Side-chain replacements in a nanobody against a DnaD domain protein

Target, a DnaD domain protein from Planococcaceae (possibly one domain of it): MTDKEIMEYLSSFTPETLLIEKNKGFAIRDIDFELIEELREKKLTDEIIKIILYYVLQRACGLRFDAIRDMAEKCVQRKISTRQEAFYLTVEEDFRWRSKREKVNACRCY

Starting nanobody, numbered sequentially along the chain: QVQLVESGGGLVQAGGSLRLSCAASGSISSNATRGWYRQAPGKQRELVAAILPTGNINYADSVKGRFTLSRDNAKNTVYLQMNSLKPEDTAVYYCNVINRRQYWGQGTQVTVSS

Folding the sequences together gives this model.
Amino acid sequence: MTDKEIMEYLSSFTPETLLIEKNKGFAIRDIDFELIEELREKKLTDEIIKIILYYVLQRACGLRFDAIRDMAEKCVQRKISTRQEAFYLTVEEDFRWRSKREKVNACRCY
Amino acid sequence: QVQLVESGGGLVQAGGSLRLSCAASGSISSNATRGWYRQAPGKQRELVAAILPTGNINYADSVKGRFTLSRDNAKNTVYLQMNSLKPEDTAVYYCNVINRRQYWGQGTQVTVSS
């Protein structure tokens, strides 16, 4: 999918319903809702939160809270405020993960 | 704030049909997921059917072809048409709405006798 197609896809959801969609419509856990509120408390917009969730769900073997929090902290530190800026961060992180995986021969799911 | 009221449960013979209704009070975002879960005694609550913000409907494998989820936006209500009922469908059925929070109804008992 192109960047534009991903952004349009994500516009159909809240962060919460994106997780439900990725969980095949099954309800998510209370701690999943709490995580999303934690990200809102960091002043991240729902649009940025959705990009973080989408990126981690595409790369990880499940919903990895540590990866989500790491991405969120980077967004805060870099004062990321637009969907495009958040998307660029995911591209940087994908390159870094590929390099680390090749060096350490780490889990293919991550 | 959303309040959910289920109705339509009851006792029915195997092979019979029931229609469950879930009326919502308050405004429900077009981004919400609406659906039905069920919990039999001693079992975990499981998904039955959900309609997603995209309009896609997911069914549990055990109910595909027998149950139909639909909605009436004018009445702010979702329906679960349950056909060809089996004793293993016996459970408390819960209406559910998910957006920024998760909302549950009080539940309605469905009992399917042999």
């Amino acid at each position: 999918m192109t960047d534009k197609e991903i952004m349009e896809y994500l516009s159909s959801f809240t962060p919460e319903t994106l997780l439900i969609e990725k969980n095949k419509g099954f309800a998510i856990r209370d701690i999943d809702f709490e995580l999303i509120e934690e990200l809102r408390e960091k002043k991240l917009t729902d649009e940025i939160i959705k990009i973080i969730l989408y990126y981690v769900l595409q790369r990880a073997c499940g919903l990895r809270f540590d990866a989500i929090r790491d991405m969120a902290e980077k967004c805060v530190q870099r004062k990321i405020s637009t969907r495009q800026e958040a998307f660029y961060l995911t591209v940087e992180e994908d390159f870094r993960w590929r390099s680390k995986r090749e060096k350490v021969n780490a889990c293919r799911c991550y | 704030q959303v309040q959910l009221v289920e109705s339509g449960g009851g006792l029915v013979q195997a092979g019979g049909s029931l229609r469950l209704s879930c009326a919502a009070s308050g405004s429900i975002s077009s981004n919400a997921t609406r659906g039905w879960y069920r919990q039999a005694p001693g079992k975990q609550r499981e998904l039955v059917a959900a309609i997603l913000p995209t309009g896609n409907i997911n069914y549990a494998d055990s109910v595909k072809g027998r149950f139909t989820l639909s909605r009436d936006n004018a009445k702010n209500t979702v329906y679960l048409q349950m056909n060809s009922l089996k004793p293993e469908d016996t459970a408390v059925y819960y209406c559910n709405v998910i957006n920024r929070r998760q909302y549950w109804g009080q539940g309605t008992q469905v009992t399917v006798s042999s």

Every structure and outcome here is computed, and none comes from measurement.

Mutant 1. T33K+R100L alters CDR1 and CDR3 of the starting binder, which has no reliable pose from which to read contacts. Our calculations indicate that the pair disfavors complex formation. The mutant also lacks a reliable pose, so no contact explains the loss, and the starting design stays.

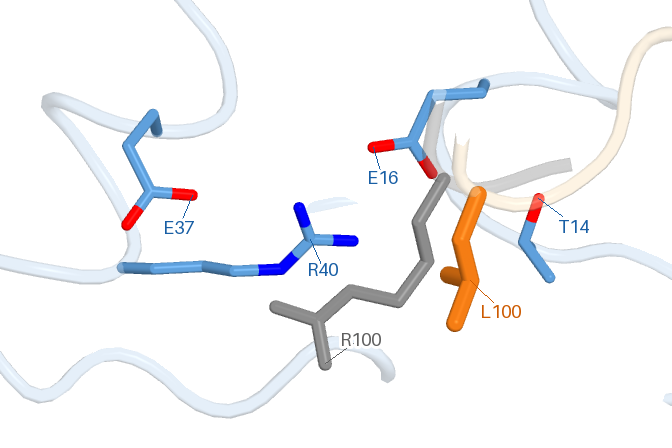
Binder replacement R100L with target T14, E16, E37 and R40; in close-ups the old side chain is gray, the new one orange and target residues blue. In every panel, a dashed line is a polar contact in that particular model; the text follows the consensus of the predictions, so the two can differ.

Mutant 2. Q102L replaces a binder CDR3 glutamine whose partners are likewise unknown. Once it is made, the predicted interaction with the target is undermined. The pose remains uncertain, offering no reason, and glutamine stays.

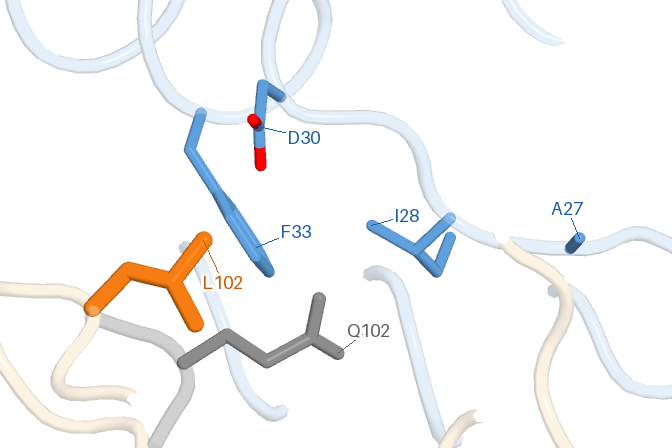
Binder replacement Q102L with target A27, I28, D30 and F33.

Mutant 3. I98Y+Q102S enlarges one CDR3 side chain and shortens another, neither with assignable contacts. When these go into the binder, predicted affinity falls. No dependable pose emerges, neither replacement can be singled out, and both are dropped.

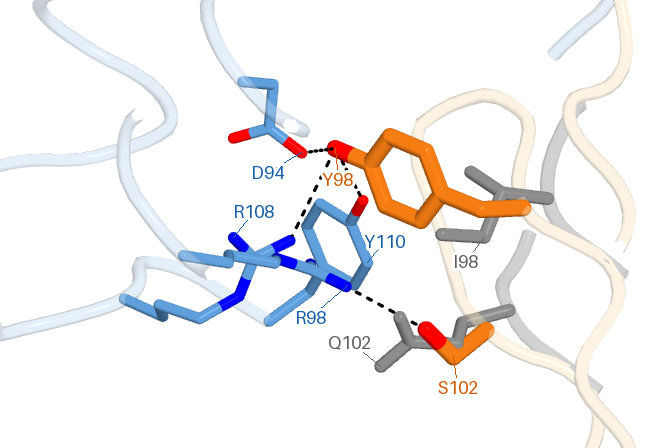
Binder replacements I98Y+Q102S, the old binder laid onto the new pose, with target D94, R98, R108 and Y110.

Mutant 4. N99L puts a hydrophobic side chain in place of a CDR3 amide with no known partners. It leaves the binder's modelled hold on the target about as it was. The pose is still unresolved, and the starting design remains the best design so far.

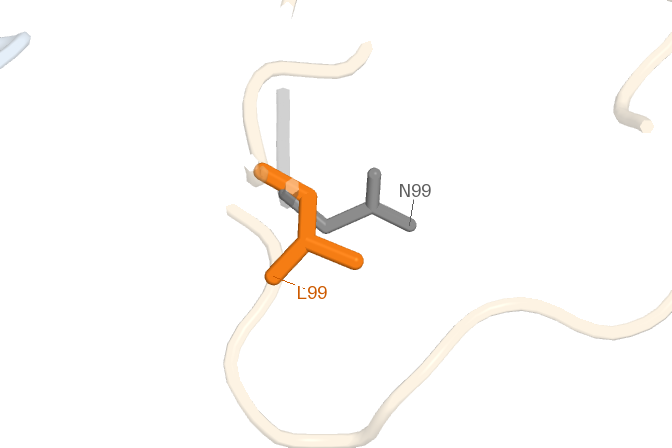
Binder replacement N99L, the old binder laid onto the new pose, with no target residue near enough to draw.

Mutant 5. T33A trims a binder CDR1 threonine, again without assignable contacts. Evaluated against the target, the mutant shows a predicted gain in affinity and becomes the best design so far. A credible pose now appears, with binder A33 grazing target T17 and I20. A small side chain probably lets this target helix approach more closely.

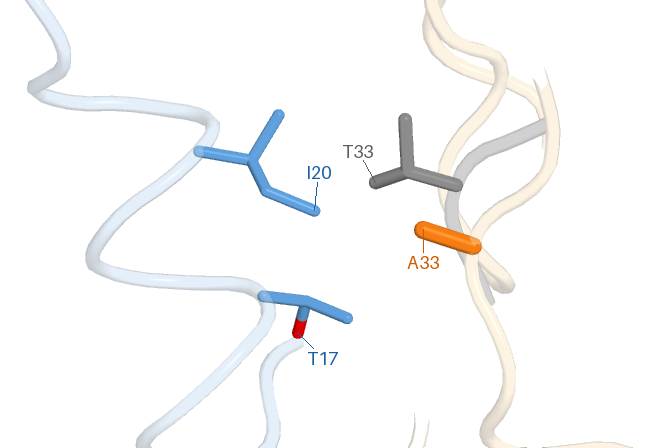
Binder replacement T33A with target T17 and I20.

Mutant 6. N99D adds a negative charge where binder N99 lightly touches target E16 and F33. Under it, predicted binding is essentially unaffected, and asparagine stays. The pose shifts, and binder D99 skims target T14, E16 and T17. Hydrogen bonds and packing are both gained and lost elsewhere, and may roughly cancel.

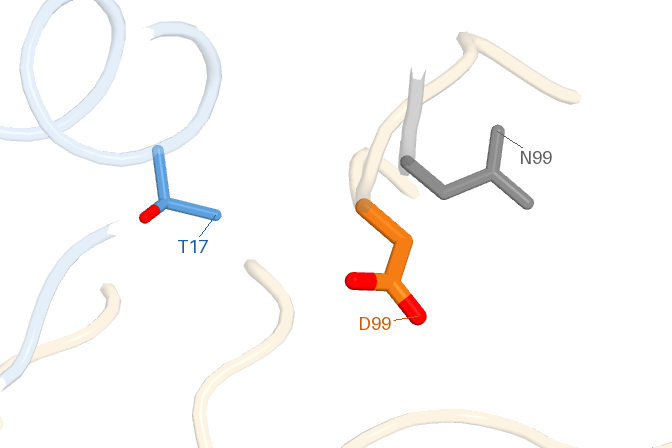
Binder replacement N99D with target T17.

Mutant 7. T54I+R100L replaces binder T54, which rests against target S12, and binder R100, which forms a salt bridge with target E37 while lying against the like-charged target R40. Our calculations indicate that the pair strongly disfavors complex formation, and it is dropped. The mutant has no reliable pose. Loss of the salt bridge is a plausible cause, though the isoleucine may contribute.

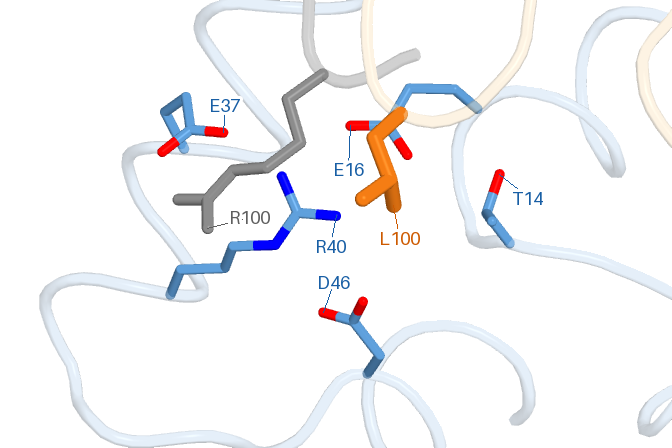
Binder replacement R100L with target T14, E16, E37, R40 and D46.

Mutant 8. N56R+I98M changes binder N56 in CDR2, which has no steady partner, and binder I98, which packs against target I20 and F33. Once both are made, the predicted interaction is strengthened, and they are carried forward. In a shifted pose, binder R56 brushes target E21 and K24, and binder M98 lies against target I20 and I28. Binder N31 and Y37 gain hydrogen bonds to the backbone of target S12 and G25, respectively, while some framework contacts lapse. The gain may reflect this overall reseating.

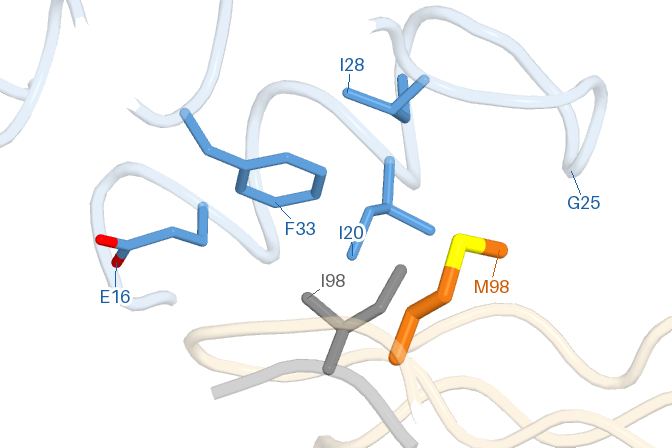
Binder replacement I98M with target E16, I20, G25, I28 and F33.

Mutant 9. T54S removes a methyl group from binder T54, which now packs against target F13 and E21 and hydrogen-bonds to that glutamate through backbone and side chain. It leaves the modelled hold tighter than in the best design so far, and is kept. Serine gives up the packing but retains both bonds. Binder Y37 gains contact with target A27, while binder N31 loses its bond to target S12. The hydroxyl seems to be the useful part here, and less bulk may ease the fit.

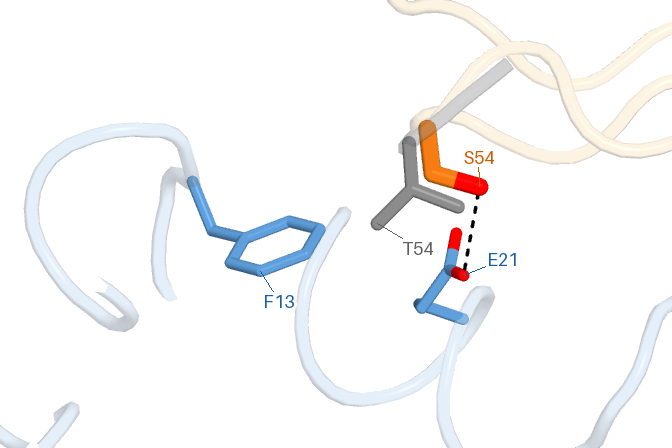
Binder replacement T54S with target F13 and E21.

Mutant 10. N31I+L52Y replaces binder N31, which grazes target S12 and T17, and binder L52, which lies against target E21 and K24. This mutant shows a large predicted loss in affinity and is set aside. No dependable pose remains. The larger ring may not fit this arrangement, but the two effects cannot be separated.

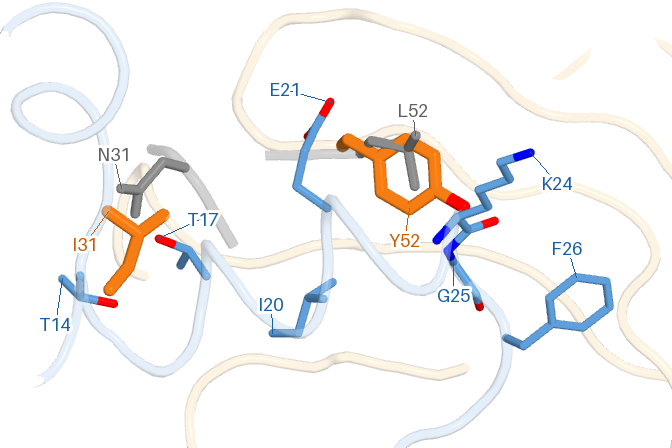
Binder replacements N31I+L52Y, laid onto the earlier design's pose, with target T14, T17, I20, E21, K24, G25 and F26.

Mutant 11. N58Q+R101G alters binder N58, hydrogen-bonded to the backbone of target K24, and binder R101, in glancing contact with target F33. Under this pair, predicted binding is worse, and neither replacement is kept. Binder Q58 only skims target N23, K24 and G25, binder G101 still brushes target F33, and binder L52 loses its packing against target K24. The longer amide probably misses the hydrogen-bond geometry, although glycine may also loosen CDR3.

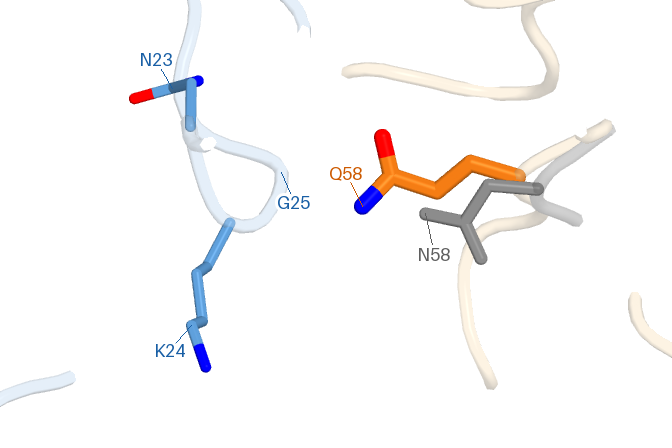
Binder replacement N58Q with target N23, K24 and G25.

Mutant 12. L52Q+M98F changes two packing residues: binder L52, against target E21 and K24, and binder M98, against target I20 and I28. Our calculations indicate that complex formation is strongly disfavored, and the pair is discarded. The binder can no longer be placed reliably. Lost hydrophobic contact at 52 or crowding by a rigid ring at 98 could be responsible.

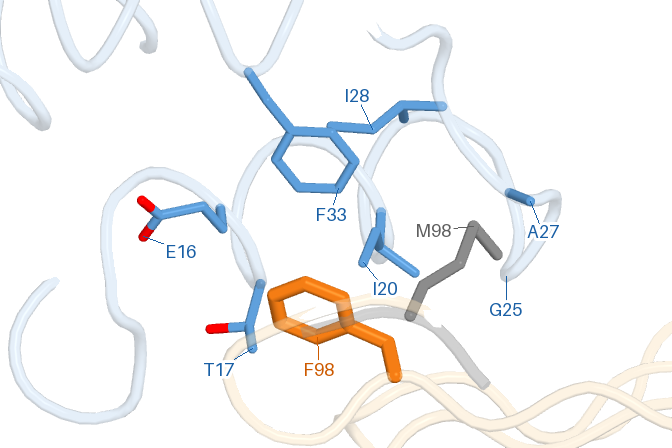
Binder replacement M98F with target E16, T17, I20, G25, A27, I28 and F33.

Mutant 13. A32N+L52Y+M98V+N99T changes the same two packing residues, along with binder A32, which has no steady contact, and binder N99, which grazes target E16, I20 and F33. Once all four are made, the predicted interaction is strengthened, and they are carried forward. The pose shifts. Binder Y52 spreads over target F13, T17, I20 and E21, hydrogen-bonding to the glutamate's backbone and side chain, and binder V98 meets target I20 and F33. Binder N32 and T99 make little or no contact. Given mutant 10, tyrosine seems to depend on its surroundings, perhaps on room opened by the smaller valine.

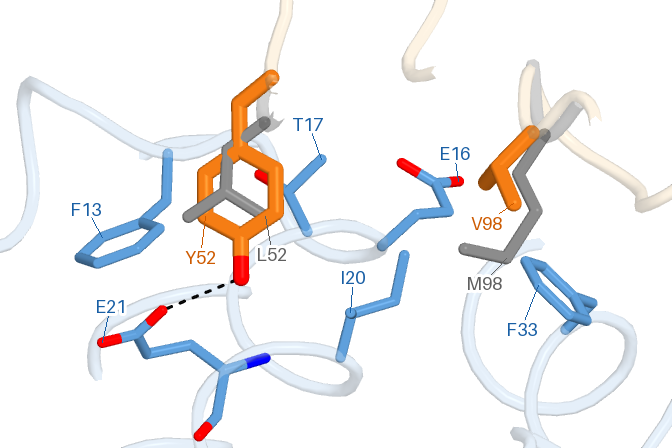
Binder replacements L52Y+M98V, the old binder laid onto the new pose, with target F13, E16, T17, I20, E21 and F33.

Mutant 14. N31I+R34M+P53N+R101V changes peripheral positions: binder N31, P53 and R101 lightly touch target T14, T17 and F33, respectively, and binder R34 has no steady partner. When these go into the binder, predicted affinity rises, and all are kept. Of the new residues, only N53 reaches the target, grazing its T14 and T17. Binder N32 gains packing against target T14, and binder V98 against target E16, while binder S54 leaves target S12. The benefit may be indirect, as the contacts do not clearly explain it.

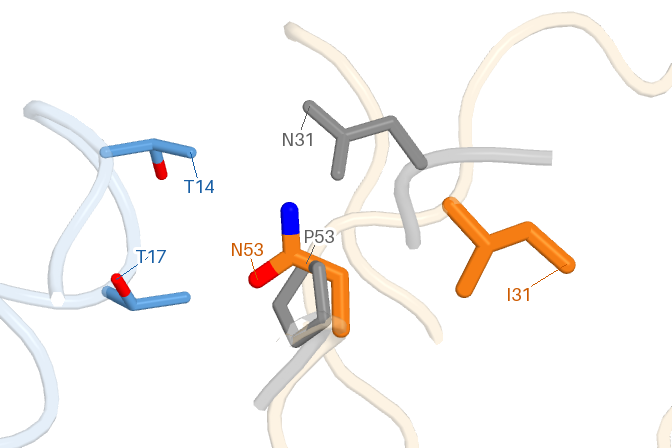
Binder replacements N31I+P53N with target T14 and T17.

Mutant 15. Y52L+V98I restores two starting residues, replacing binder Y52, with its broad packing and bonds to target E21, and binder V98, seated against target E16, I20 and F33. It leaves the modelled hold far looser, and is dropped. Binder L52 packs only against target I20, while binder I98 still meets target I20 and F33. Loss of the tyrosine's contacts is the likelier cause.

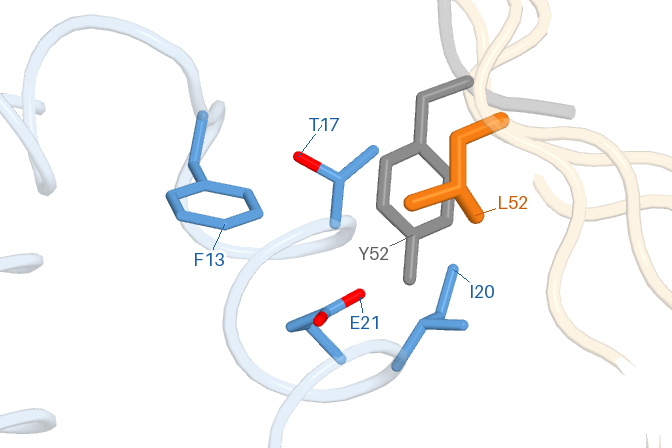
Binder replacement Y52L with target F13, T17, I20 and E21.

Mutant 16. N32D+A50V+Y52F+T99V removes that tyrosine's hydroxyl and also changes binder N32, packed against target T14, and binder A50 and T99, which graze target I20 and E16, respectively. The mutant shows a large predicted loss in affinity and is not kept. Binder F52 retains most of the packing but no hydrogen bonds, and binder D32 sits near the like-charged target E16. Binder V50 presses on target I20, and binder V99 has no steady contact. The missing bonds and charge repulsion may both contribute.

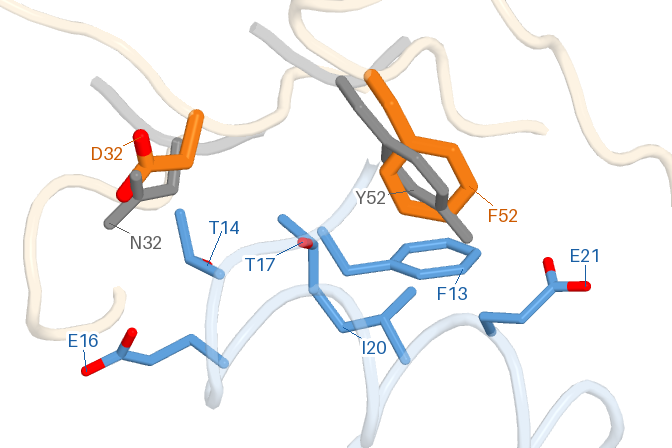
Binder replacements N32D+Y52F with target F13, T14, E16, T17, I20 and E21.

The best design overall is mutant 14, which has a confidently modelled interface and is predicted to bind far better than the start. It carries N31I+A32N+T33A+R34M+L52Y+P53N+T54S+N56R+I98V+N99T+R101V.

Final sequence: QVQLVESGGGLVQAGGSLRLSCAASGSISSINAMGWYRQAPGKQRELVAAIYNSGRINYADSVKGRFTLSRDNAKNTVYLQMNSLKPEDTAVYYCNVVTRVQYWGQGTQVTVSS

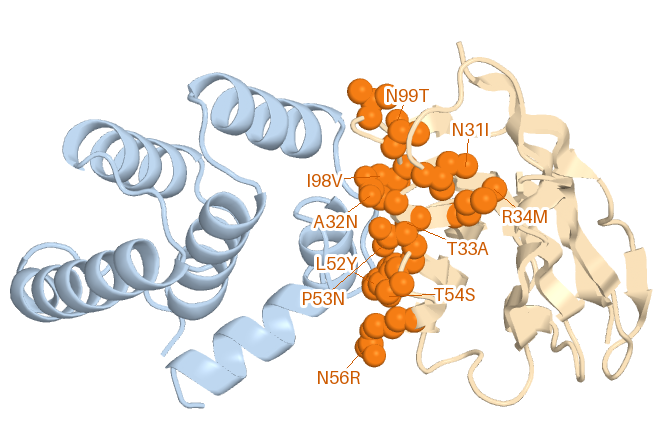
The whole final complex, with the target pale blue, the binder pale orange and side chains that differ from the start as orange spheres.

The predictions favor a binder that covers target I20 and surrounds target E21 with polar partners. In CDR2, binder Y52 supplies both ring packing and hydrogen bonds, while R56 forms a salt bridge and N58 a hydrogen bond with the same glutamate. Small side chains suit binder positions 33 and 54, where alanine and serine are the only gains isolated by single replacements.

In CDR3, the favored design has a modest aliphatic residue at 98 against target E16, I20 and F33, arginine at 100 paired with target E37, and glutamine at 102 hydrogen-bonded to target D30 and the backbone of target I28. Binder framework residues Y37, Q44, L47 and W104 hold the target loop from G25 to A27.

The predictions disfavor leucine at binder position 102. On the less direct evidence of combined replacements, they also argue against an aromatic ring at binder position 98, leucine at 100, a longer amide at 58, a negative charge at 32, and losing the tyrosine at 52 once it is seated.